A lone tryptophan, set in a strand with prolines and leucines nearby, lay at the heart of this binding site. It belonged to our target, a PilZ domain-containing protein from unclassified Elusimicrobiota, and facing it was a helical minibinder of 91 residues. Nothing here rests on a binding experiment: every structure and outcome was computed.

The target sequence: MNLNSADSYIPAEIKTSLDLPPLWGRLGSLSPGEAELVSHFELPRGKVIALSFQLGRSAFEEIRARIKKVLRDEDGYYNYSLVFLDPAQAELLRAAIAGTLPPSV

The starting binder: MTAAQRRRYAQLQKMKSFILPRVKKTAERFPGLKKAYKKLKAAFEKALASGGGPGTVDYVNRAIDRVMARLEKVQARVLRRAAGIPDDEEQ

Backbone model:
């Protein structure tokens, strides 16, 4: 699922620790096992974060992900490639994503 | 209203309903975010009052960017205090 247009902007809350304020970013793509996230906040490769976001009518809370790649673009935003760590959470995402796609053969 | 305005209005409502309660909860824990929260709330209200005209999503995104910048400062301050590192802003 590609979320690269302004009309498909999905804000995501990023939790890095219970004692720190959560940060915010935007999802650029979403699949059951992976996501792309754009944020102004610098996070190191390998860090585990928790994402909360809304997809359609479903709210997802504290989806655990590891940062696999970090790229800083020319505007100063960080582009993250994420892998989801919890298979049960990935299953819930798969069901929600499938509900938003048109059927194929 | 045009179809594009209806879509933007609905998008702004979804963004507001998801973002504002979470930023409000964070601002209750970290008082240095109270002003940023109020500005973000006002930005959403202004964008919705316009009926979702062109550029309103960008306007709200800039307000979100200002909240993110403030969150970076608050988070950095919390980390410095936990590590015992002096901060010029804490004099």
């Amino acid at each position: 699922m590609n979320l690269n247009s302004a009309d498909s902007y999905i804000p995501a809350e990023i939790k890095t620790s219970l004692d720190l304020p959560p940060l915010w970013g935007r999802l650029g793509s979403l699949s059951p096992g992976e996501a792309e996230l754009v944020s102004h906040f610098e996070l190191p490769r390998g860090k585990v974060i928790a994402l909360s976001f809304q997809l359609g009518r479903s709210a997802f809370e504290e989806i655990r992900a590891r940062i696999k790649k970090v790229l800083r673009d020319e505007d100063g935003y960080y582009n993250y490639s994420l892998v989801f760590l919890d298979p049960a959470q990935a299953e819930l995402l798969r069901a929600a994503i499938a509900g938003t796609l048109p059927p194929s053969v | 209203m045009t179809a594009a305005q209806r879509r933007r209005y609905a998008q702004l409502q979804k963004m507001k309903s998801f973002i504002l309660p979470r930023v409000k909860k964070t601002a209750e824990r970290f008082p240095g975010l109270k002003k940023a929260y109020k500005k973000l709330k006002a930005a959403f209200e202004k964008a919705l009052a316009s009926g979702g005209g062109p550029g309103t999503v960008d306007y709200v995104n800039r307000a979100i960017d200002r909240v993110m910048a403030r969150l970076e400062k608050v988070q950095a301050r919390v980390l410095r205090r936990a590590a015992g590192i002096p901060d010029d802003e804490e004099q």

The binder's first and third helices met around that tryptophan, the target's Trp24, and also reached target loops at Tyr9 and at Leu20 to Pro22. Each mutant was made from the incumbent, the best design up to that point, and compared with it. Edited residues always belonged to the binder.

## Mutant 1: Thr26 to Ile

Changing Thr26 to Ile gave a poorer predicted binder. The threonine, on the first helix, had rested against the target's Pro21 and Pro22. Isoleucine may have been too bulky there, but the mutant could not be placed reliably, so its contacts were unknown.

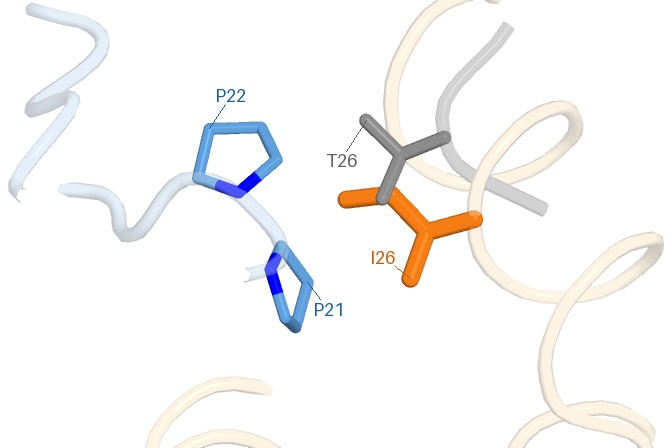
Thr26 to Ile beside target Pro21 and Pro22, with the old side chain in gray, the new one in orange and target residues in blue. Dashes in these pictures mark polar contacts in a single prediction; the text follows the consensus of the predictions, so the two can differ.

## Mutant 2: Gln75 to Phe

Gln75 to Phe ranked worse. From the third helix, glutamine had touched the target's Leu20, Pro21, Leu23 and Phe41 and hydrogen-bonded to the Pro21 backbone. A rigid ring perhaps fitted badly even among these hydrophobic neighbours, though no dependable pose emerged to show it.

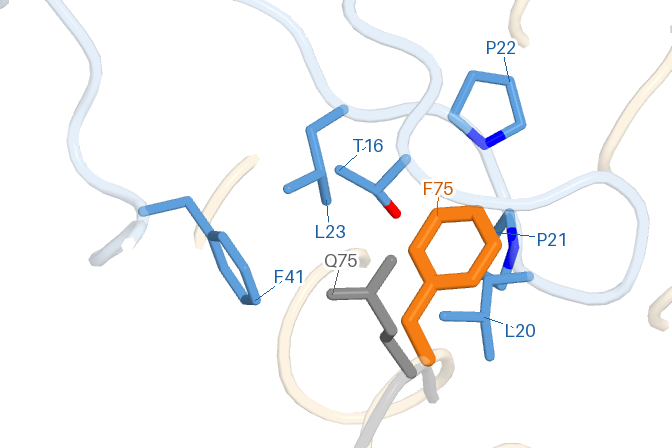
Gln75 to Phe, overlaid on the earlier pose, among target Leu20, Pro21, Leu23 and Phe41.

## Mutant 3: Phe30 to Ser

The edit Phe30 to Ser was predicted to be neutral. This loop phenylalanine had leaned on the target's Leu20 and Pro21, whereas serine found no lasting partner. The binder shifted: among other changes, its Thr26 left the target's prolines and its Ile64 reached target Pro11. Such gains may have offset the losses.

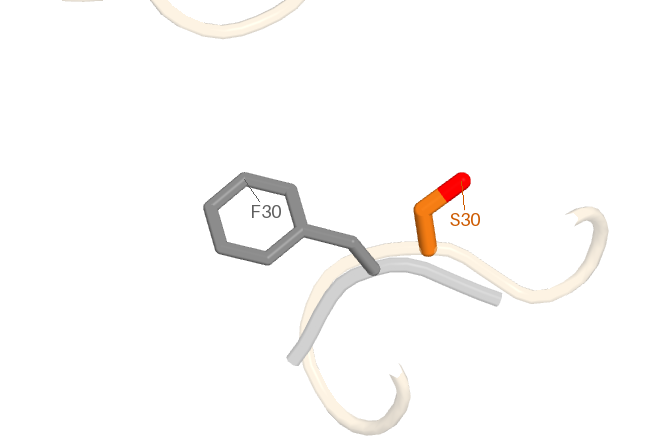
Phe30 to Ser, with the old binder overlaid on the new pose and no target residue near enough to draw.

## Mutant 4: Phe18 to Asn

With Phe18 changed to Asn, the design was predicted to bind more weakly. The ring had extended from the first helix across the target's Trp24, Ser52, Phe53 and Gln54. A small amide probably could not cover that strand surface, although the mutant's pose was too uncertain to interpret.

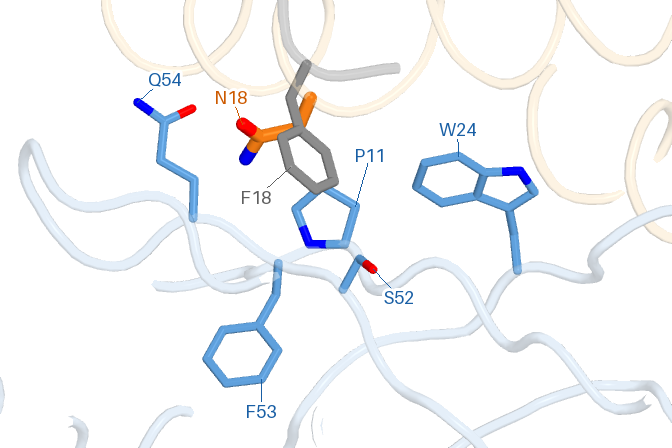
Phe18 to Asn, overlaid on the earlier pose, with target Pro11, Trp24, Ser52, Phe53 and Gln54.

## Mutant 5: Arg22 to Lys

Arg22 to Lys was predicted to be deleterious. This first-helix arginine had lain against the target's Trp24 while forming salt bridges with its Glu13 and Glu61. Lysine kept the charge but yielded no trustworthy pose, suggesting that arginine's flat, forked tip mattered too. The starting design remained the incumbent.

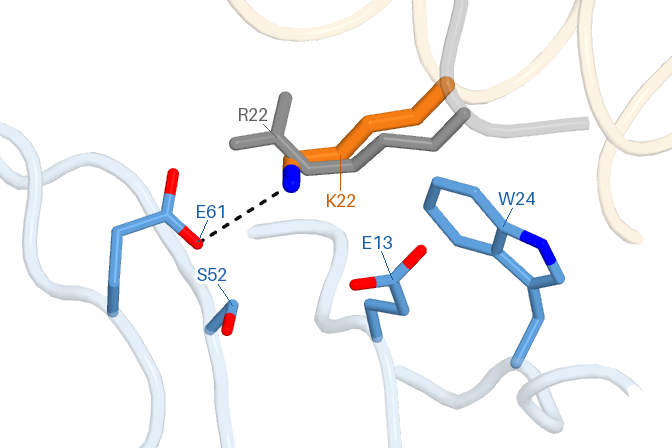
Arg22 to Lys near target Glu13, Trp24 and Glu61.

## Mutant 6: Met68 to Asn

Met68 to Asn ranked far better and became the incumbent. Methionine, on the third helix, had simply rested against the target's Trp24. Asparagine kept that contact and added a hydrogen bond to the tryptophan's backbone. Exposed backbone groups in a strand need polar partners once water is excluded, and a short amide plausibly supplied one.

Elsewhere, the binder's Arg7 gained a salt bridge with target Asp7, and the binder's Gln11 and Asn61 gained hydrogen bonds to target Tyr9, while binder Thr26 lost target Pro22. Part of the benefit may therefore have come from better seating overall.

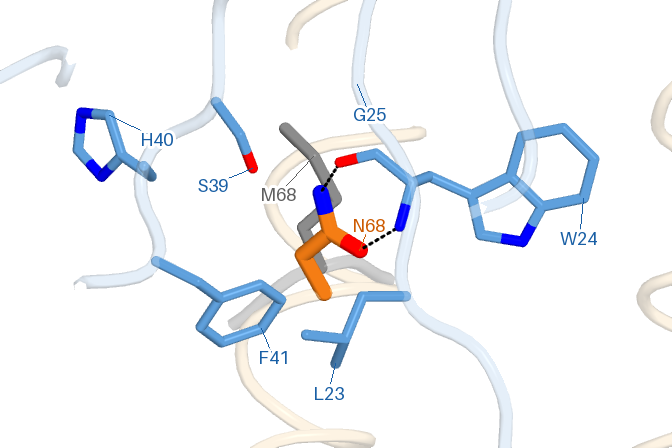
Met68 to Asn amid target Leu23, Trp24, Gly25, His40 and Phe41.

## Mutant 7: Leu71 to Thr

Adding Leu71 to Thr produced a design predicted to bind more tightly. Both side chains touched the target's Pro21 and Leu23 from the third helix, so the local contacts did not explain the gain.

The smaller residue may have let its neighbours settle differently. The binder's Thr26, Phe30 and Leu33 picked up target Pro22, Leu20 and Pro21, respectively, although the binder's Arg22, Glu72 and Gln75 each gave up some packing. The new incumbent carried both Asn68 and Thr71.

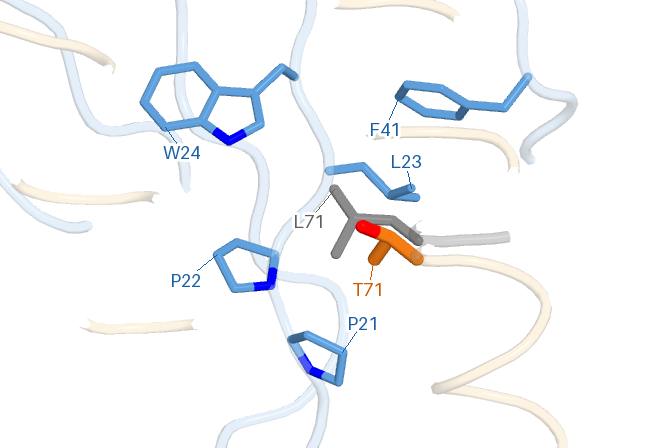
Leu71 to Thr facing target Pro21, Pro22, Leu23, Trp24 and Phe41.

## Mutant 8: Phe30 to Tyr

Phe30 to Tyr left the ranking essentially unchanged and was not kept. Tyrosine stayed on the target's Pro21 and traded contact with its Leu20 for a hydrogen bond to the Asp19 backbone. The binder's Thr26 and Leu33 lost proline contacts, possibly cancelling any benefit.

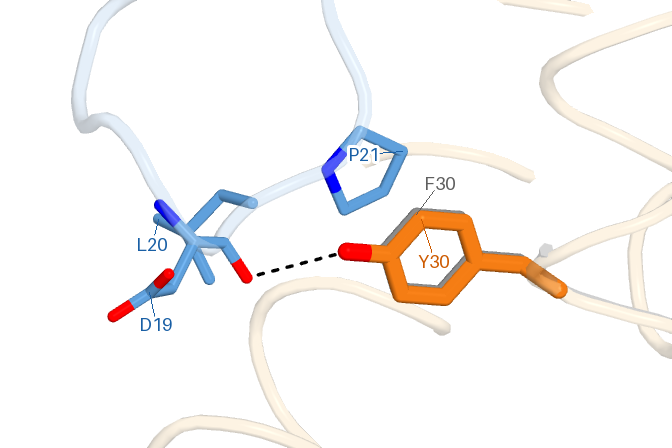
Phe30 to Tyr beside target Asp19, Leu20 and Pro21.

## Mutant 9: Asn68 to Ser

Asn68 to Ser ranked about level with the incumbent. Serine no longer packed against the target's Leu23 and Trp24, but it still touched Phe41 and bonded to the Trp24 backbone. The binder's Ile64 and Gln75 took up the vacated contacts. A small polar residue apparently sufficed, though Asn68 was retained.

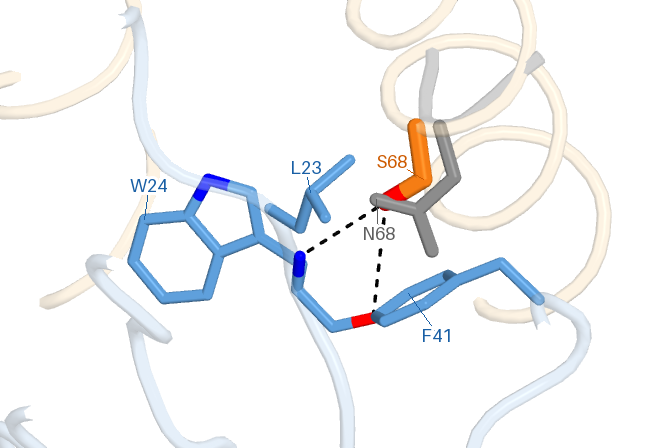
Asn68 to Ser with target Leu23, Trp24 and Phe41.

## Mutant 10: Ile64 to Met

The prediction for Ile64 to Met was neutral. Isoleucine, on the third helix, had only grazed the target's Trp24, and flexible methionine made fuller contact. That extra packing brought no evident advantage, so isoleucine stayed.

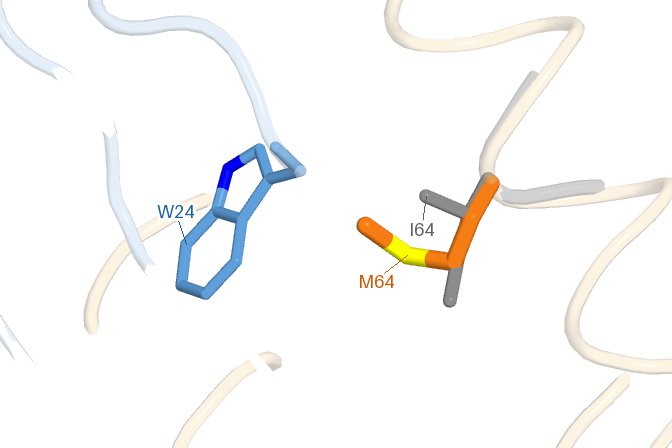
Ile64 to Met next to target Trp24.

## Mutant 11: Phe30 to Trp

Changing Phe30 to Trp made neither a better nor a poorer predicted binder. The larger ring kept the target's Leu20 and Pro21 and reached its Asp19, while binder Asp65 lost touch with target His40. With serine and tyrosine also tolerated, this loop position seemed to decide little.

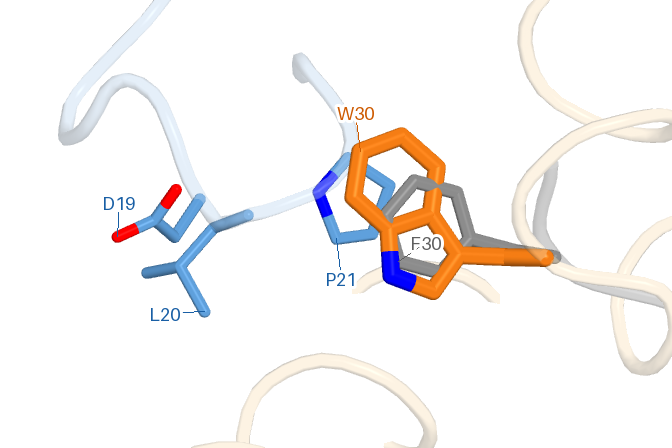
Phe30 to Trp alongside target Asp19, Leu20 and Pro21.

## Mutant 12: Asn68 to His

Asn68 to His was predicted to be strongly deleterious. Histidine preserved the hydrogen bond to the target's Trp24 backbone and still touched its Trp24 and Phe41, but lost Leu23. The binder also lost Asn61's bond to target Tyr9 and some packing by its own Asp65 and Thr71. The backbone bond alone was evidently insufficient, perhaps because the ring disturbed the seating of the helix.

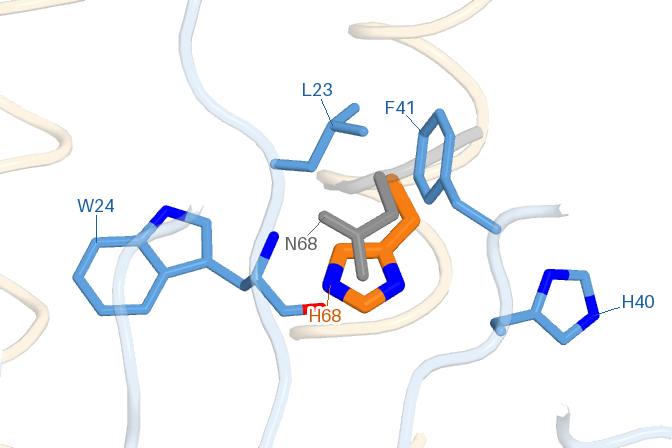
Asn68 to His among target Leu23, Trp24, His40 and Phe41.

## Mutant 13: Ile64 to Trp

The Ile64 to Trp mutant ranked worse. Where isoleucine had just brushed the target's Trp24, the indole spread over target Pro11, Trp24 and Arg26. Next door, however, binder Asp65 lost its hydrogen bond to target Tyr77. Accommodating so large a ring may have cost more than its contacts returned.

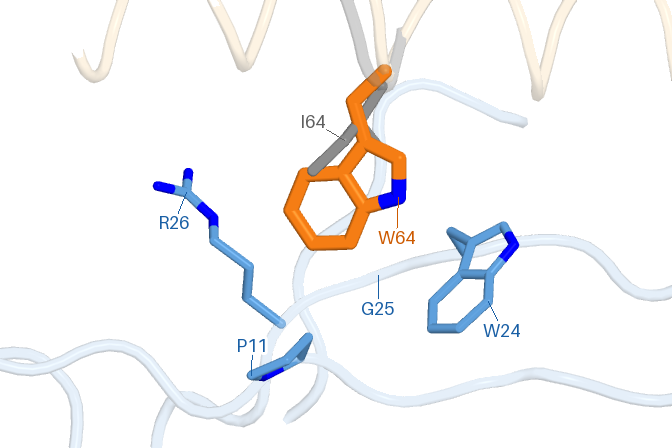
Ile64 to Trp with target Pro11, Trp24, Gly25 and Arg26.

## Mutant 14: Val57 to Ile

Val57 to Ile made no appreciable difference to the ranking. Valine, on the third helix, had sat against the target's Tyr9, whereas isoleucine only skimmed its Ala6. Binder Asp65 also left target His40, and neither lost contact appeared essential.

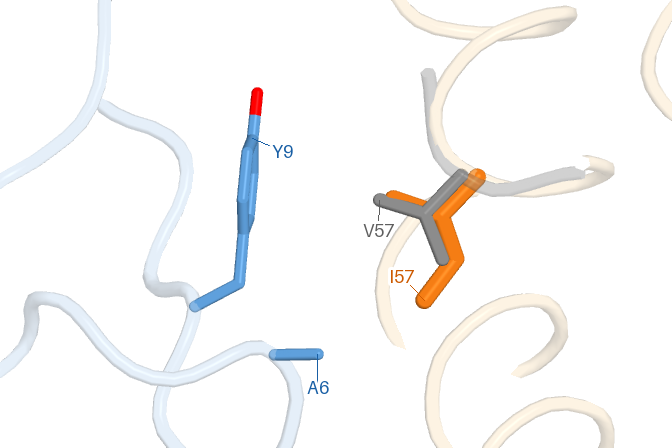
Val57 to Ile near target Ala6 and Tyr9.

## Mutant 15: Gln75 to Met

With Gln75 changed to Met, predicted binding was about the same. Methionine gave up the hydrogen bond to the target's Pro21 backbone, kept its Leu20 and Pro21 contacts, and added Leu23 and Phe41. Packing may have substituted for the bond. Phenylalanine's poorer showing, albeit in the starting design, thus pointed more to shape than to lost polarity.

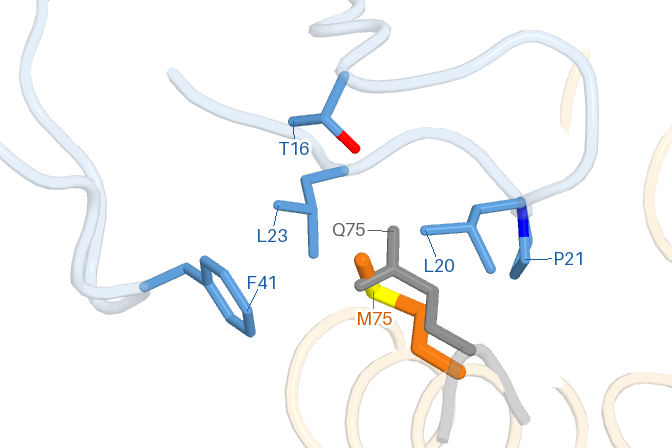
Gln75 to Met amid target Leu20, Pro21, Leu23 and Phe41.

## Mutant 16: Ile64 to Val

Ile64 to Val was predicted to be neutral. Though shorter, valine made firmer contact with the target's Trp24, and target Phe41 exchanged binder Asn68 for Glu72 as a partner. Valine, isoleucine and methionine seemed about equally acceptable here.

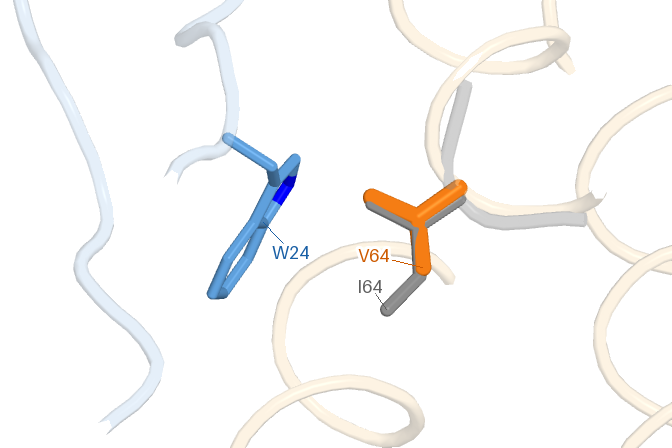
Ile64 to Val beside target Trp24.

## Mutant 17: Asn68 to Phe

Asn68 to Phe gave a far poorer predicted binder. The ring touched the target's Trp24, Gly25 and Phe41 but could not supply asparagine's hydrogen bond. The binder's Leu33, Asn61 and Asp65 also lost interactions, despite gains at its Gln11 and Glu72. Both bulk and lost polarity probably contributed.

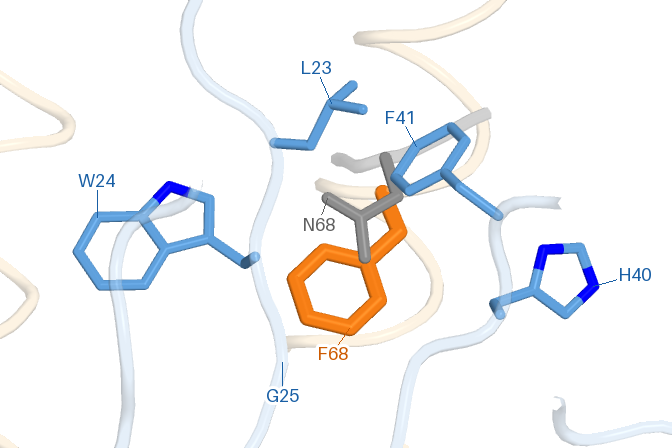
Asn68 to Phe facing target Leu23, Trp24, Gly25 and Phe41.

## Mutant 18: Asn68 to Tyr

The edit Asn68 to Tyr ranked far worse. Tyrosine hydrogen-bonded to the target backbone at both Trp24 and Gly25, yet lost target Leu23, as histidine and phenylalanine had. The binder's Leu33 and Asp65 also parted from target Pro21 and His40. Since serine had shed Leu23 harmlessly, ring bulk was the likelier shared problem.

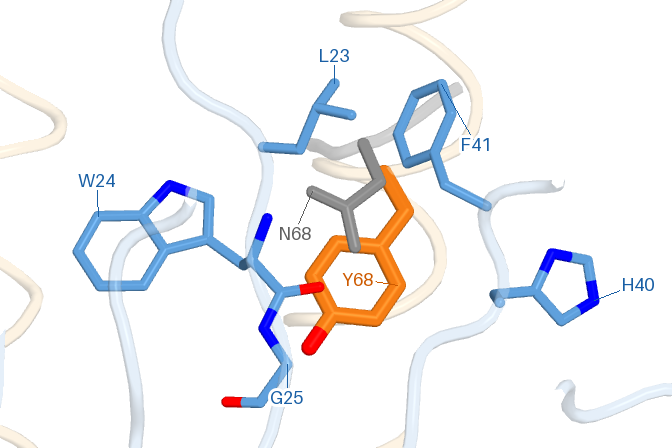
Asn68 to Tyr with target Leu23, Trp24, Gly25, His40 and Phe41.

## Mutant 19: Val57 to Leu

Val57 to Leu ranked on a par with the incumbent, which stayed in place. Like isoleucine, leucine exchanged the target's Tyr9 for a glancing contact with its Ala6, again suggesting a position tolerant of aliphatic swaps.

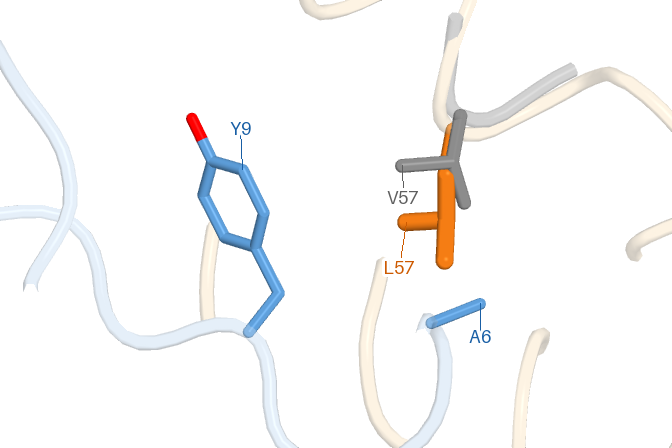
Val57 to Leu beside target Ala6 and Tyr9.

## What the predictions favored

The best design carried two edits, Met68 to Asn and Leu71 to Thr. It ranked far better than the start, and its interface was modelled with confidence.

The final binder: MTAAQRRRYAQLQKMKSFILPRVKKTAERFPGLKKAYKKLKAAFEKALASGGGPGTVDYVNRAIDRVNARTEKVQARVLRRAAGIPDDEEQ

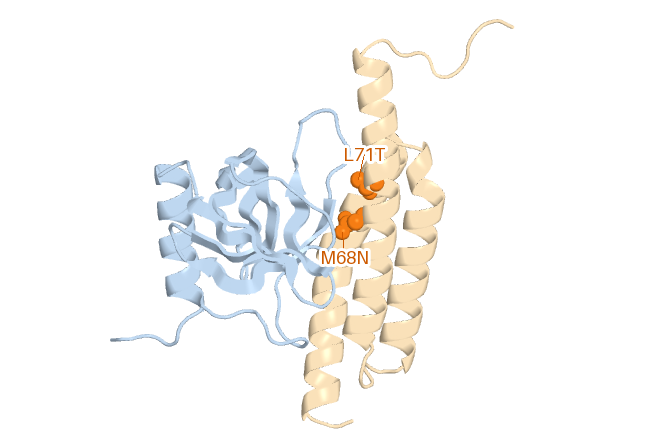
The final complex, with the target in pale blue, the binder in pale orange, and the edited side chains Asn68 and Thr71 as orange spheres.

On the binder's first helix, the predictions favored aromatic Phe18 across the target's strands, Arg22 between the target's Trp24 and its glutamates, and compact Thr26 against the target's prolines, although each was compared with only one alternative. On the third helix, they favored threonine over leucine at 71 and a flexible glutamine or methionine at 75. Binder positions 30 and 57 accepted everything tried, and 64 accepted moderate hydrophobic residues, but tryptophan at 64 and phenylalanine at 75 were best avoided.

The sharpest preference lay at binder position 68. There the predictions disfavored every ring tried, even those that made hydrogen bonds, and favored a small polar side chain, asparagine or serine, that could reach the backbone of the target's Trp24.